Biochemist: The target is a toxin from Rhizobium, possibly just one domain of it.

Target sequence: MSYRLTRRAADNIREIYRRGTEIFGEAQAEAYHLHLEYVFELIADNPQISPERTEITPPARVHPAGSHLVIYRLKDNGDVIIIAVPNARADWQDNFG

Starting minibinder: MKFTRDAILGGKIQKATVEVSPSKINGKDMYRFSVTVLGETFSFSVPEKKAKDLMDALKNNEDPRQNTAMLRVQAQLEKIDKKQ

Here is the predicted structure of the unmutated complex.
Amino acid sequence: MSYRLTRRAADNIREIYRRGTEIFGEAQAEAYHLHLEYVFELIADNPQISPERTEITPPARVHPAGSHLVIYRLKDNGDVIIIAVPNARADWQDNFG
Amino acid sequence: MKFTRDAILGGKIQKATVEVSPSKINGKDMYRFSVTVLGETFSFSVPEKKAKDLMDALKNNEDPRQNTAMLRVQAQLEKIDKKQ
């Protein structure tokens, strides 16, 4: 299985890396980014690793990655769509109903 | 290996020099990409299995949203752009 990113998810990932290079330096931002990529591949290989959360609108699956969450859904054809990568301590649920 | 590509910074086309070399991180085969544009240089590492896709994307102006390594390039270019 493979995964695709929404525009929101891509923007999230880019901003995480940009801020990481400013706050923690390139080496630490690189390590964190590579961990995010690992989690995306893990989800693509095991799409049902996290349960669907119906309290979210539309329903989506949530998997942890470092200090962030990976919000994703599984399309009818089996493809994984990564919708957003919010900070785990933010009020990310306000953006999902 | 070394090549150039266009980057749009401040509404202008700039030439970016890309250098790619093999490296190892914790025993894993990696490739290190170094990008120089407007006198600024940044570097990042890509697993060997993903390095070809990134080189192709950089050479062919492919959609960066589907290549997570390109998101790092975009992030650094945005930082340079804001300095202009």

Structural biologist: All the structures and outcomes here are computed rather than measured, and real binding may differ.

Biochemist: The first step combines F42W and A75G. What do the original residues touch?

Structural biologist: Phe42, on binder strand 4, grazes target Glu26, while Ala75, on binder helix 2, rests against target Arg14 and Arg18. The variant is a much poorer predicted binder, with no reliable placement on the target. Glycine may loosen the helix, or tryptophan may crowd its surroundings. Both changes are dropped.

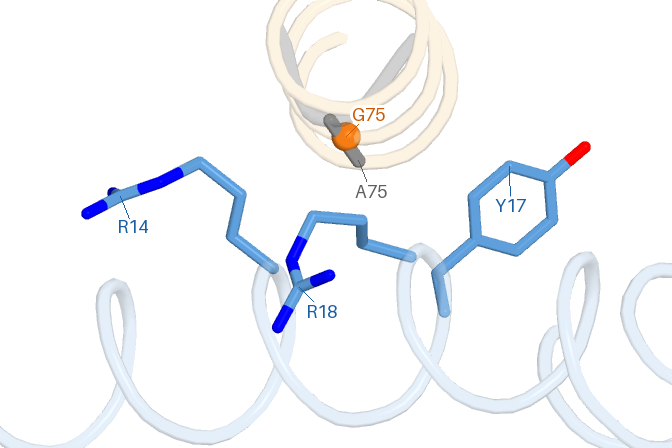
A75G near target Arg14, Tyr17 and Arg18, with the old side chain gray, the new one orange and target residues blue. Each close-up shows one of several predicted models, with close polar atoms joined by dashes; some don't hold up in repeat predictions, and the text doesn't count them.

Biochemist: What about L9I, on strand 1?

Structural biologist: Leu9 has no lasting contact with the target. Predicted binding is essentially unchanged. Isoleucine also stays clear of the interface, which probably explains the tolerance, and the parent sequence stands.

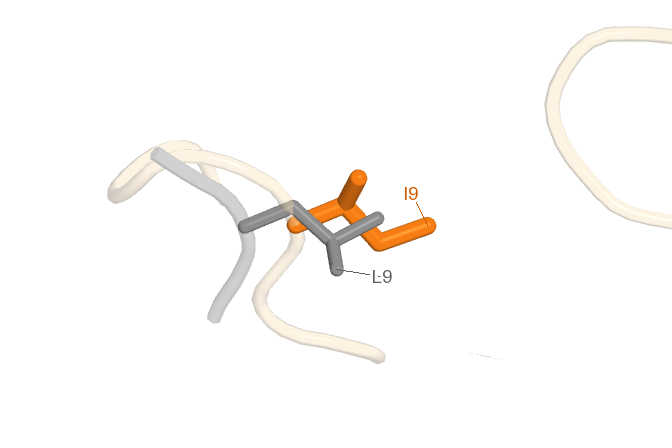
L9I, with no target residue close enough to draw.

Biochemist: And E78D, on helix 2?

Structural biologist: Glu78 forms a salt bridge with target Arg14. Shortening it is predicted to weaken binding. Aspartate retains the bridge, so the contacts don't explain the loss.

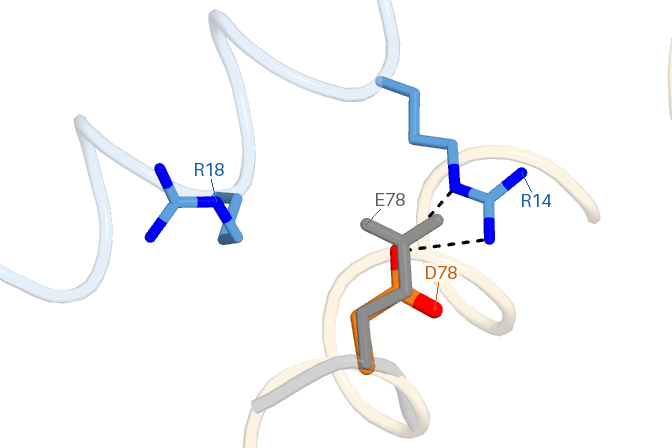
E78D beside target Arg14 and Arg18.

Biochemist: How do F44L and A69L fare together?

Structural biologist: Phe44, on strand 4, brushes target Tyr17 and Glu30; Ala69, on helix 2, brushes target His33 and Glu37. The pair underperforms badly in silico and yields no trustworthy complex. Leucine may be too bulky at 69, though neither change is isolated.

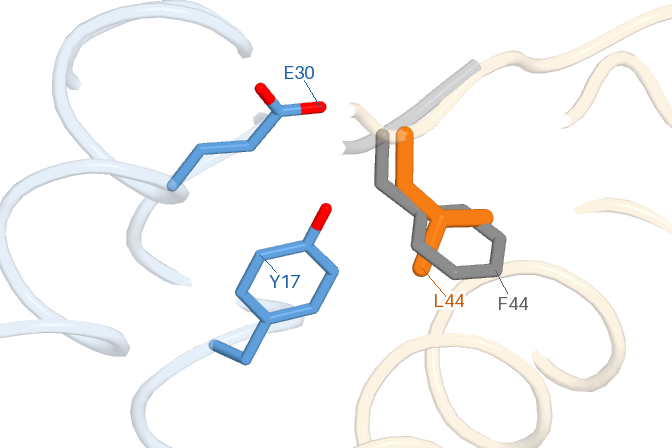
F44L near target Tyr17 and Glu30.

Biochemist: What happens with K50R and R65I?

Structural biologist: Lys50, on helix 1, bridges to target Glu37 and Glu41. Arg65, in a loop, lies against target Ala10, close to the positive target Arg7. This variant is a better predicted binder and becomes the parent sequence. Arg50 keeps the Glu41 bridge and Ile65 the Ala10 contact, while binder Arg32 gains a bridge to target Glu30. Removing the repulsion with Arg7 plausibly helps, but either change could be responsible.

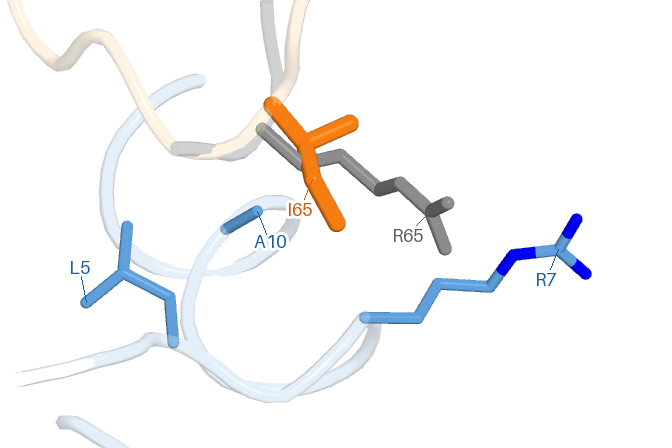
R65I beside target Leu5, Arg7 and Ala10.

Biochemist: What does L71S do on helix 2?

Structural biologist: Leu71 nestles against target Ala10, Ile13 and Arg14. The change is predicted to weaken binding sharply. Serine still touches Ile13 and Arg14 and hydrogen-bonds to the Ala10 backbone, but a small polar group probably cannot replace leucine's hydrophobic bulk.

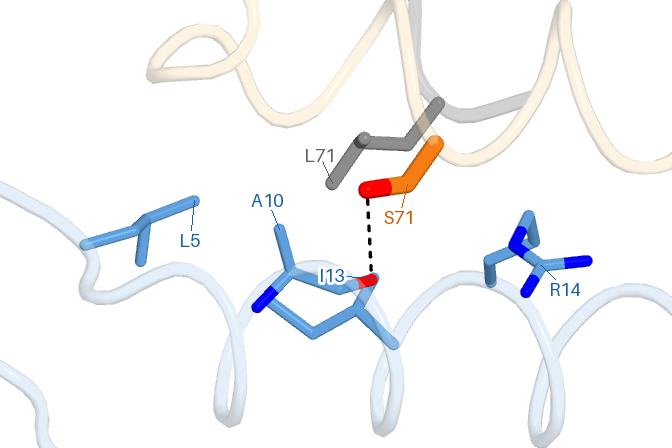
L71S among target Leu5, Ala10, Ile13 and Arg14.

Biochemist: And P47K, on strand 4?

Structural biologist: Pro47 makes no persistent target contact. The variant outperforms the parent sequence in silico and replaces it. Lys47 forms a salt bridge with target Glu41, and this added charge pairing likely outweighs the loss of binder Arg32's bridge to target Glu30.

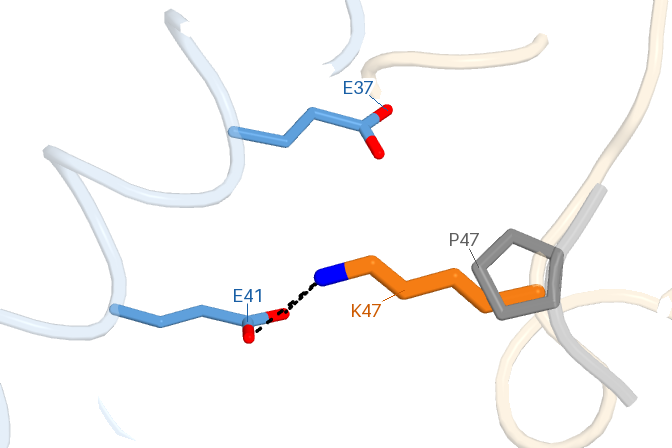
P47K near target Glu37 and Glu41.

Biochemist: Suppose L71E comes with E78K.

Structural biologist: Leu71 covers target Ala10 and Ile13, and Glu78 pairs with target Arg14. The result is a far poorer predicted binder. It docks differently, and neither new residue holds a contact. Putting charge on a hydrophobic patch and facing arginine with lysine could each be costly.

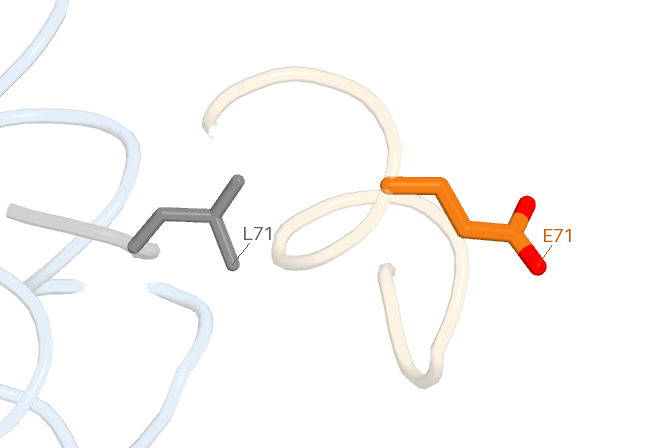
L71E, with the old binder laid onto the new pose and no target residue near enough to draw.

Biochemist: What about R50M with T68Y?

Structural biologist: Arg50 touches target Met1, hydrogen-bonds to Tyr3 and bridges to Glu41. Thr68, on helix 2, hydrogen-bonds to target Glu37 and, through backbone, to His33. Together the changes underperform in silico. Tyr68 spreads over target Ile13, His33, Glu37 and Phe40, but Met50 only skims Glu37, and binder Gln66 stops lying against target Arg4 and Leu5. Lost charge pairing or crowding by the ring may be the cause.

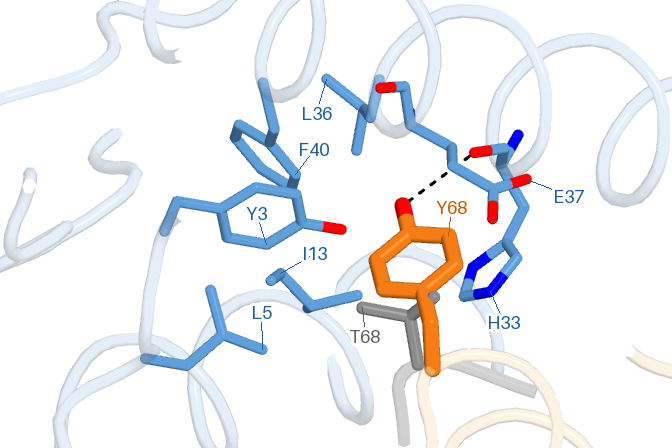
T68Y amid target Tyr3, Leu5, Ile13, His33, Leu36, Glu37 and Phe40.

Biochemist: And I65V together with L71D?

Structural biologist: Ile65 leans on target Arg7 and Ala10, and Leu71 on target Ala10 and Ile13. The pair is predicted to weaken binding greatly, leaving no credible binding position. Given the other polar replacements at 71, I suspect aspartate, though valine is not tested alone.

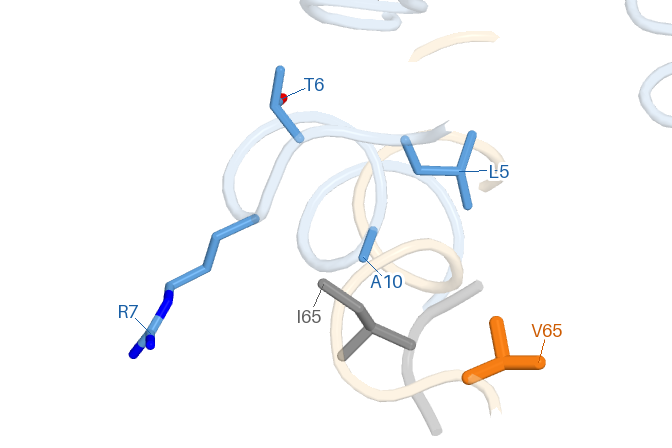
I65V laid onto the earlier design's pose, near target Leu5, Thr6, Arg7 and Ala10.

Biochemist: How does A75D do?

Structural biologist: Ala75 sits against target Arg14 and Arg18. Despite those positive neighbors, the aspartate variant is a much poorer predicted binder, and no dependable complex emerges. The spot may be too tight for it, and aspartate, like glycine, supports a helix less well than alanine.

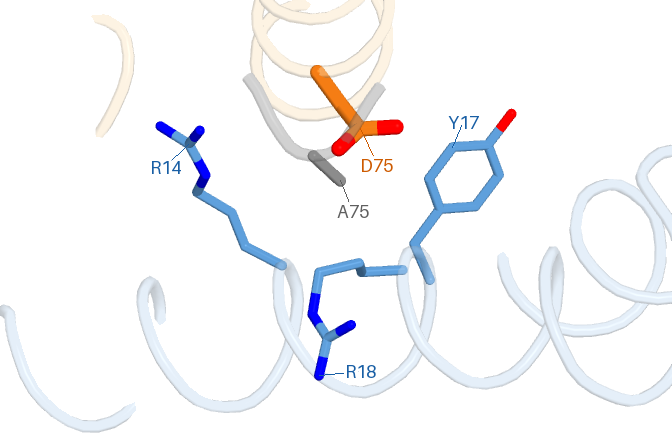
A75D beside target Arg14, Tyr17 and Arg18.

Biochemist: What if F44L is paired with L71I?

Structural biologist: Phe44 lightly touches target Tyr17 and Glu30, and Leu71 meets target Ala10 and Ile13. This combination underperforms in silico. Leu44 just reaches Glu30. Ile71 keeps both partners and adds target Arg14, but binder Gln74 and Ala75 lose touch with that arginine. Isoleucine's branching may shift the helix, although Leu44 could contribute.

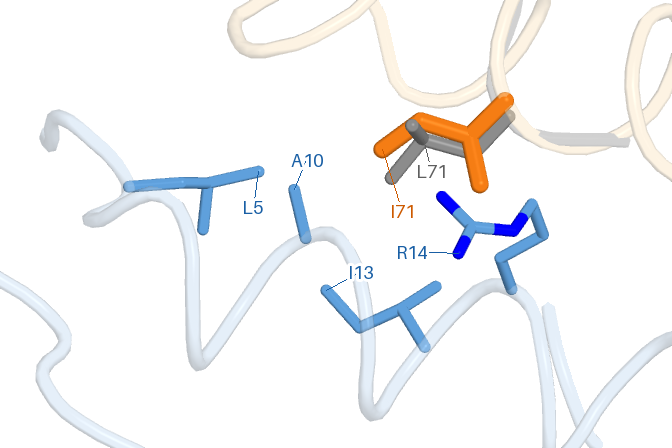
L71I among target Leu5, Ala10, Ile13 and Arg14.

Biochemist: And T68H?

Structural biologist: Thr68 hydrogen-bonds with target His33 and Glu37. Histidine here is predicted to weaken binding substantially. It bonds to target Tyr3 and His33 and reaches Phe40, but the hydrogen bond to Glu37 disappears, as does binder Arg72's to His33. A ring probably disturbs a network that suits compact threonine.

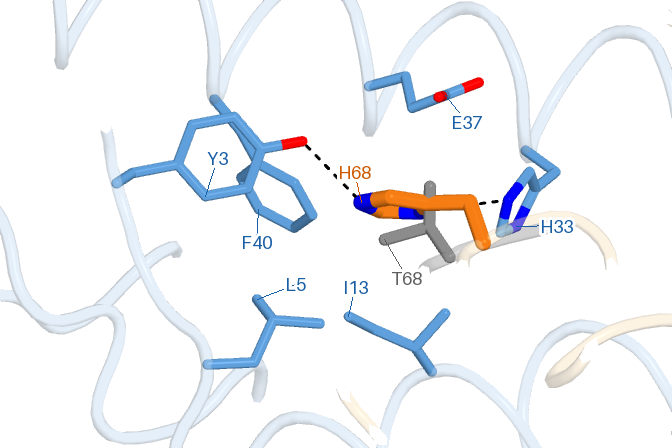
T68H amid target Tyr3, Leu5, Ile13, His33, Glu37 and Phe40.

Biochemist: What comes of K47S with Q66E?

Structural biologist: Lys47 pairs with target Glu41. Gln66, in the loop, lies along target Arg4 and Leu5, hydrogen-bonding to the Leu5 backbone. The variant is a poorer predicted binder. Neither replacement keeps a stable contact, probably because serine lacks the charge and glutamate lacks glutamine's hydrogen-bond donor.

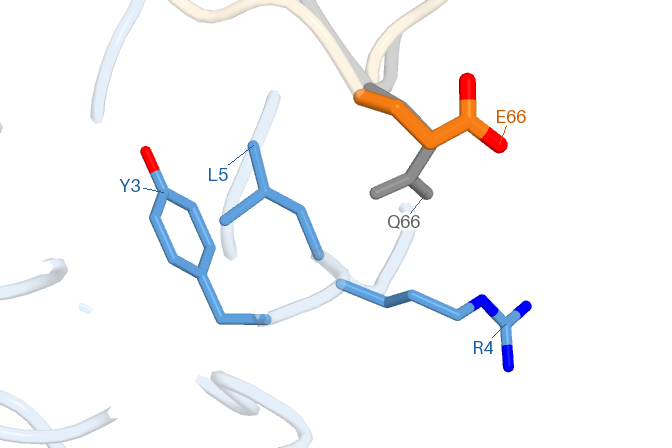
Q66E near target Tyr3, Arg4 and Leu5.

Biochemist: And Q66E with F42Y?

Structural biologist: Gln66 holds target Arg4 and Leu5, while Phe42 hardly reaches target Glu26. This pair heavily underperforms in silico, with no convincing docked arrangement. Both variants altering Phe42 behave this way, hinting that it supports the binder's fold, but each carries another change.

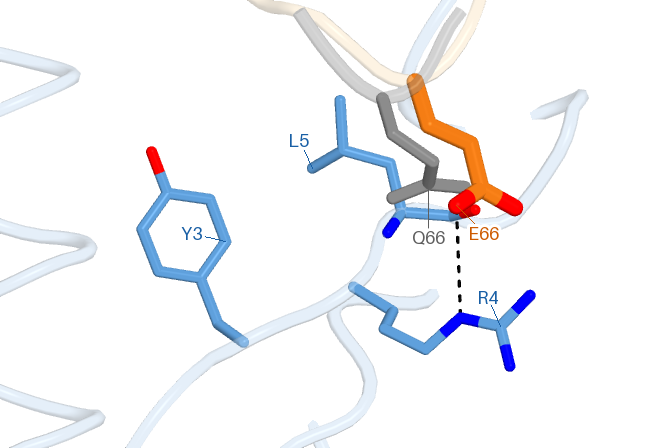
Q66E alongside target Tyr3, Arg4 and Leu5.

Biochemist: How about E78D with K82L?

Structural biologist: Glu78 bridges to target Arg14, and Lys82, further along helix 2, sits near the similarly charged target Arg18. Predicted binding stays about level, so the parent sequence is kept. Asp78 preserves the bridge and Leu82 makes no regular contact. Relieving repulsion might offset aspartate's cost, but E78D alone was tried on a different parent sequence.

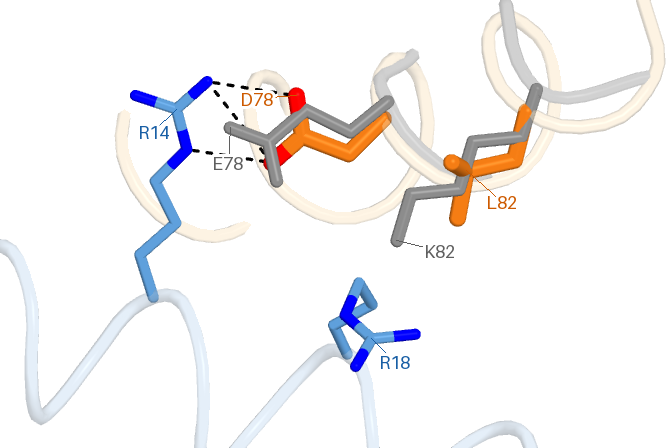
E78D and K82L beside target Arg14 and Arg18.

Biochemist: What does K79R do?

Structural biologist: Lys79, on helix 2, runs along target Arg18 and Glu22 and hydrogen-bonds to Thr21. Arginine makes it a poorer predicted binder. Arg79 only grazes Thr21, suggesting that its broader tip fits less well despite the same charge.

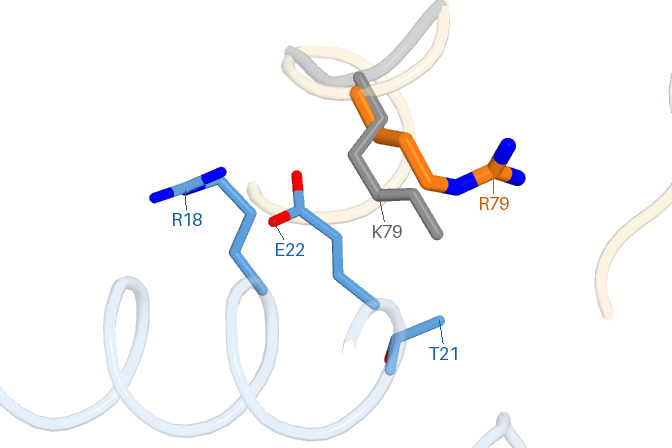
K79R near target Arg18, Thr21 and Glu22.

Biochemist: Which design is best overall?

Structural biologist: The one carrying P47K, K50R and R65I. It is a far better predicted binder than the start, with a confidently modelled interface.

Its sequence: MKFTRDAILGGKIQKATVEVSPSKINGKDMYRFSVTVLGETFSFSVKEKRAKDLMDALKNNEDPIQNTAMLRVQAQLEKIDKKQ

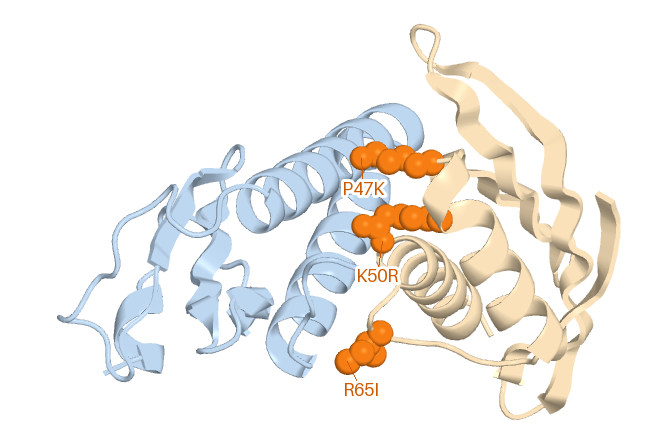
The final complex, with the target pale blue, the binder pale orange and side chains that differ from the start as orange spheres.

Biochemist: So what does this target want from a binder?

Structural biologist: The predictions favor a closely fitted helix 2: compact Thr68 at target His33 and Glu37, hydrophobic Leu71 on target Ala10 and Ile13, and small Ala75 against target Arg14 and Arg18. Binder Glu78 pairs with that Arg14, and Lys79 reaches target Thr21. Binder Arg72 and Gln76, never varied, flank target Tyr17 and bond to Glu30 and Glu26 respectively.

Outside that helix, they favor positive residues facing target Glu41, supplied by binder Lys47, Lys49 and Arg50. The loop seems to prefer uncharged Ile65 beside target Arg7 and Gln66 at the target's Leu5 backbone. They disfavor polar or charged residues at binder position 71, rings at 68, aspartate at 75, arginine at 79 and, less certainly, glutamate at 66 or anything larger at 42.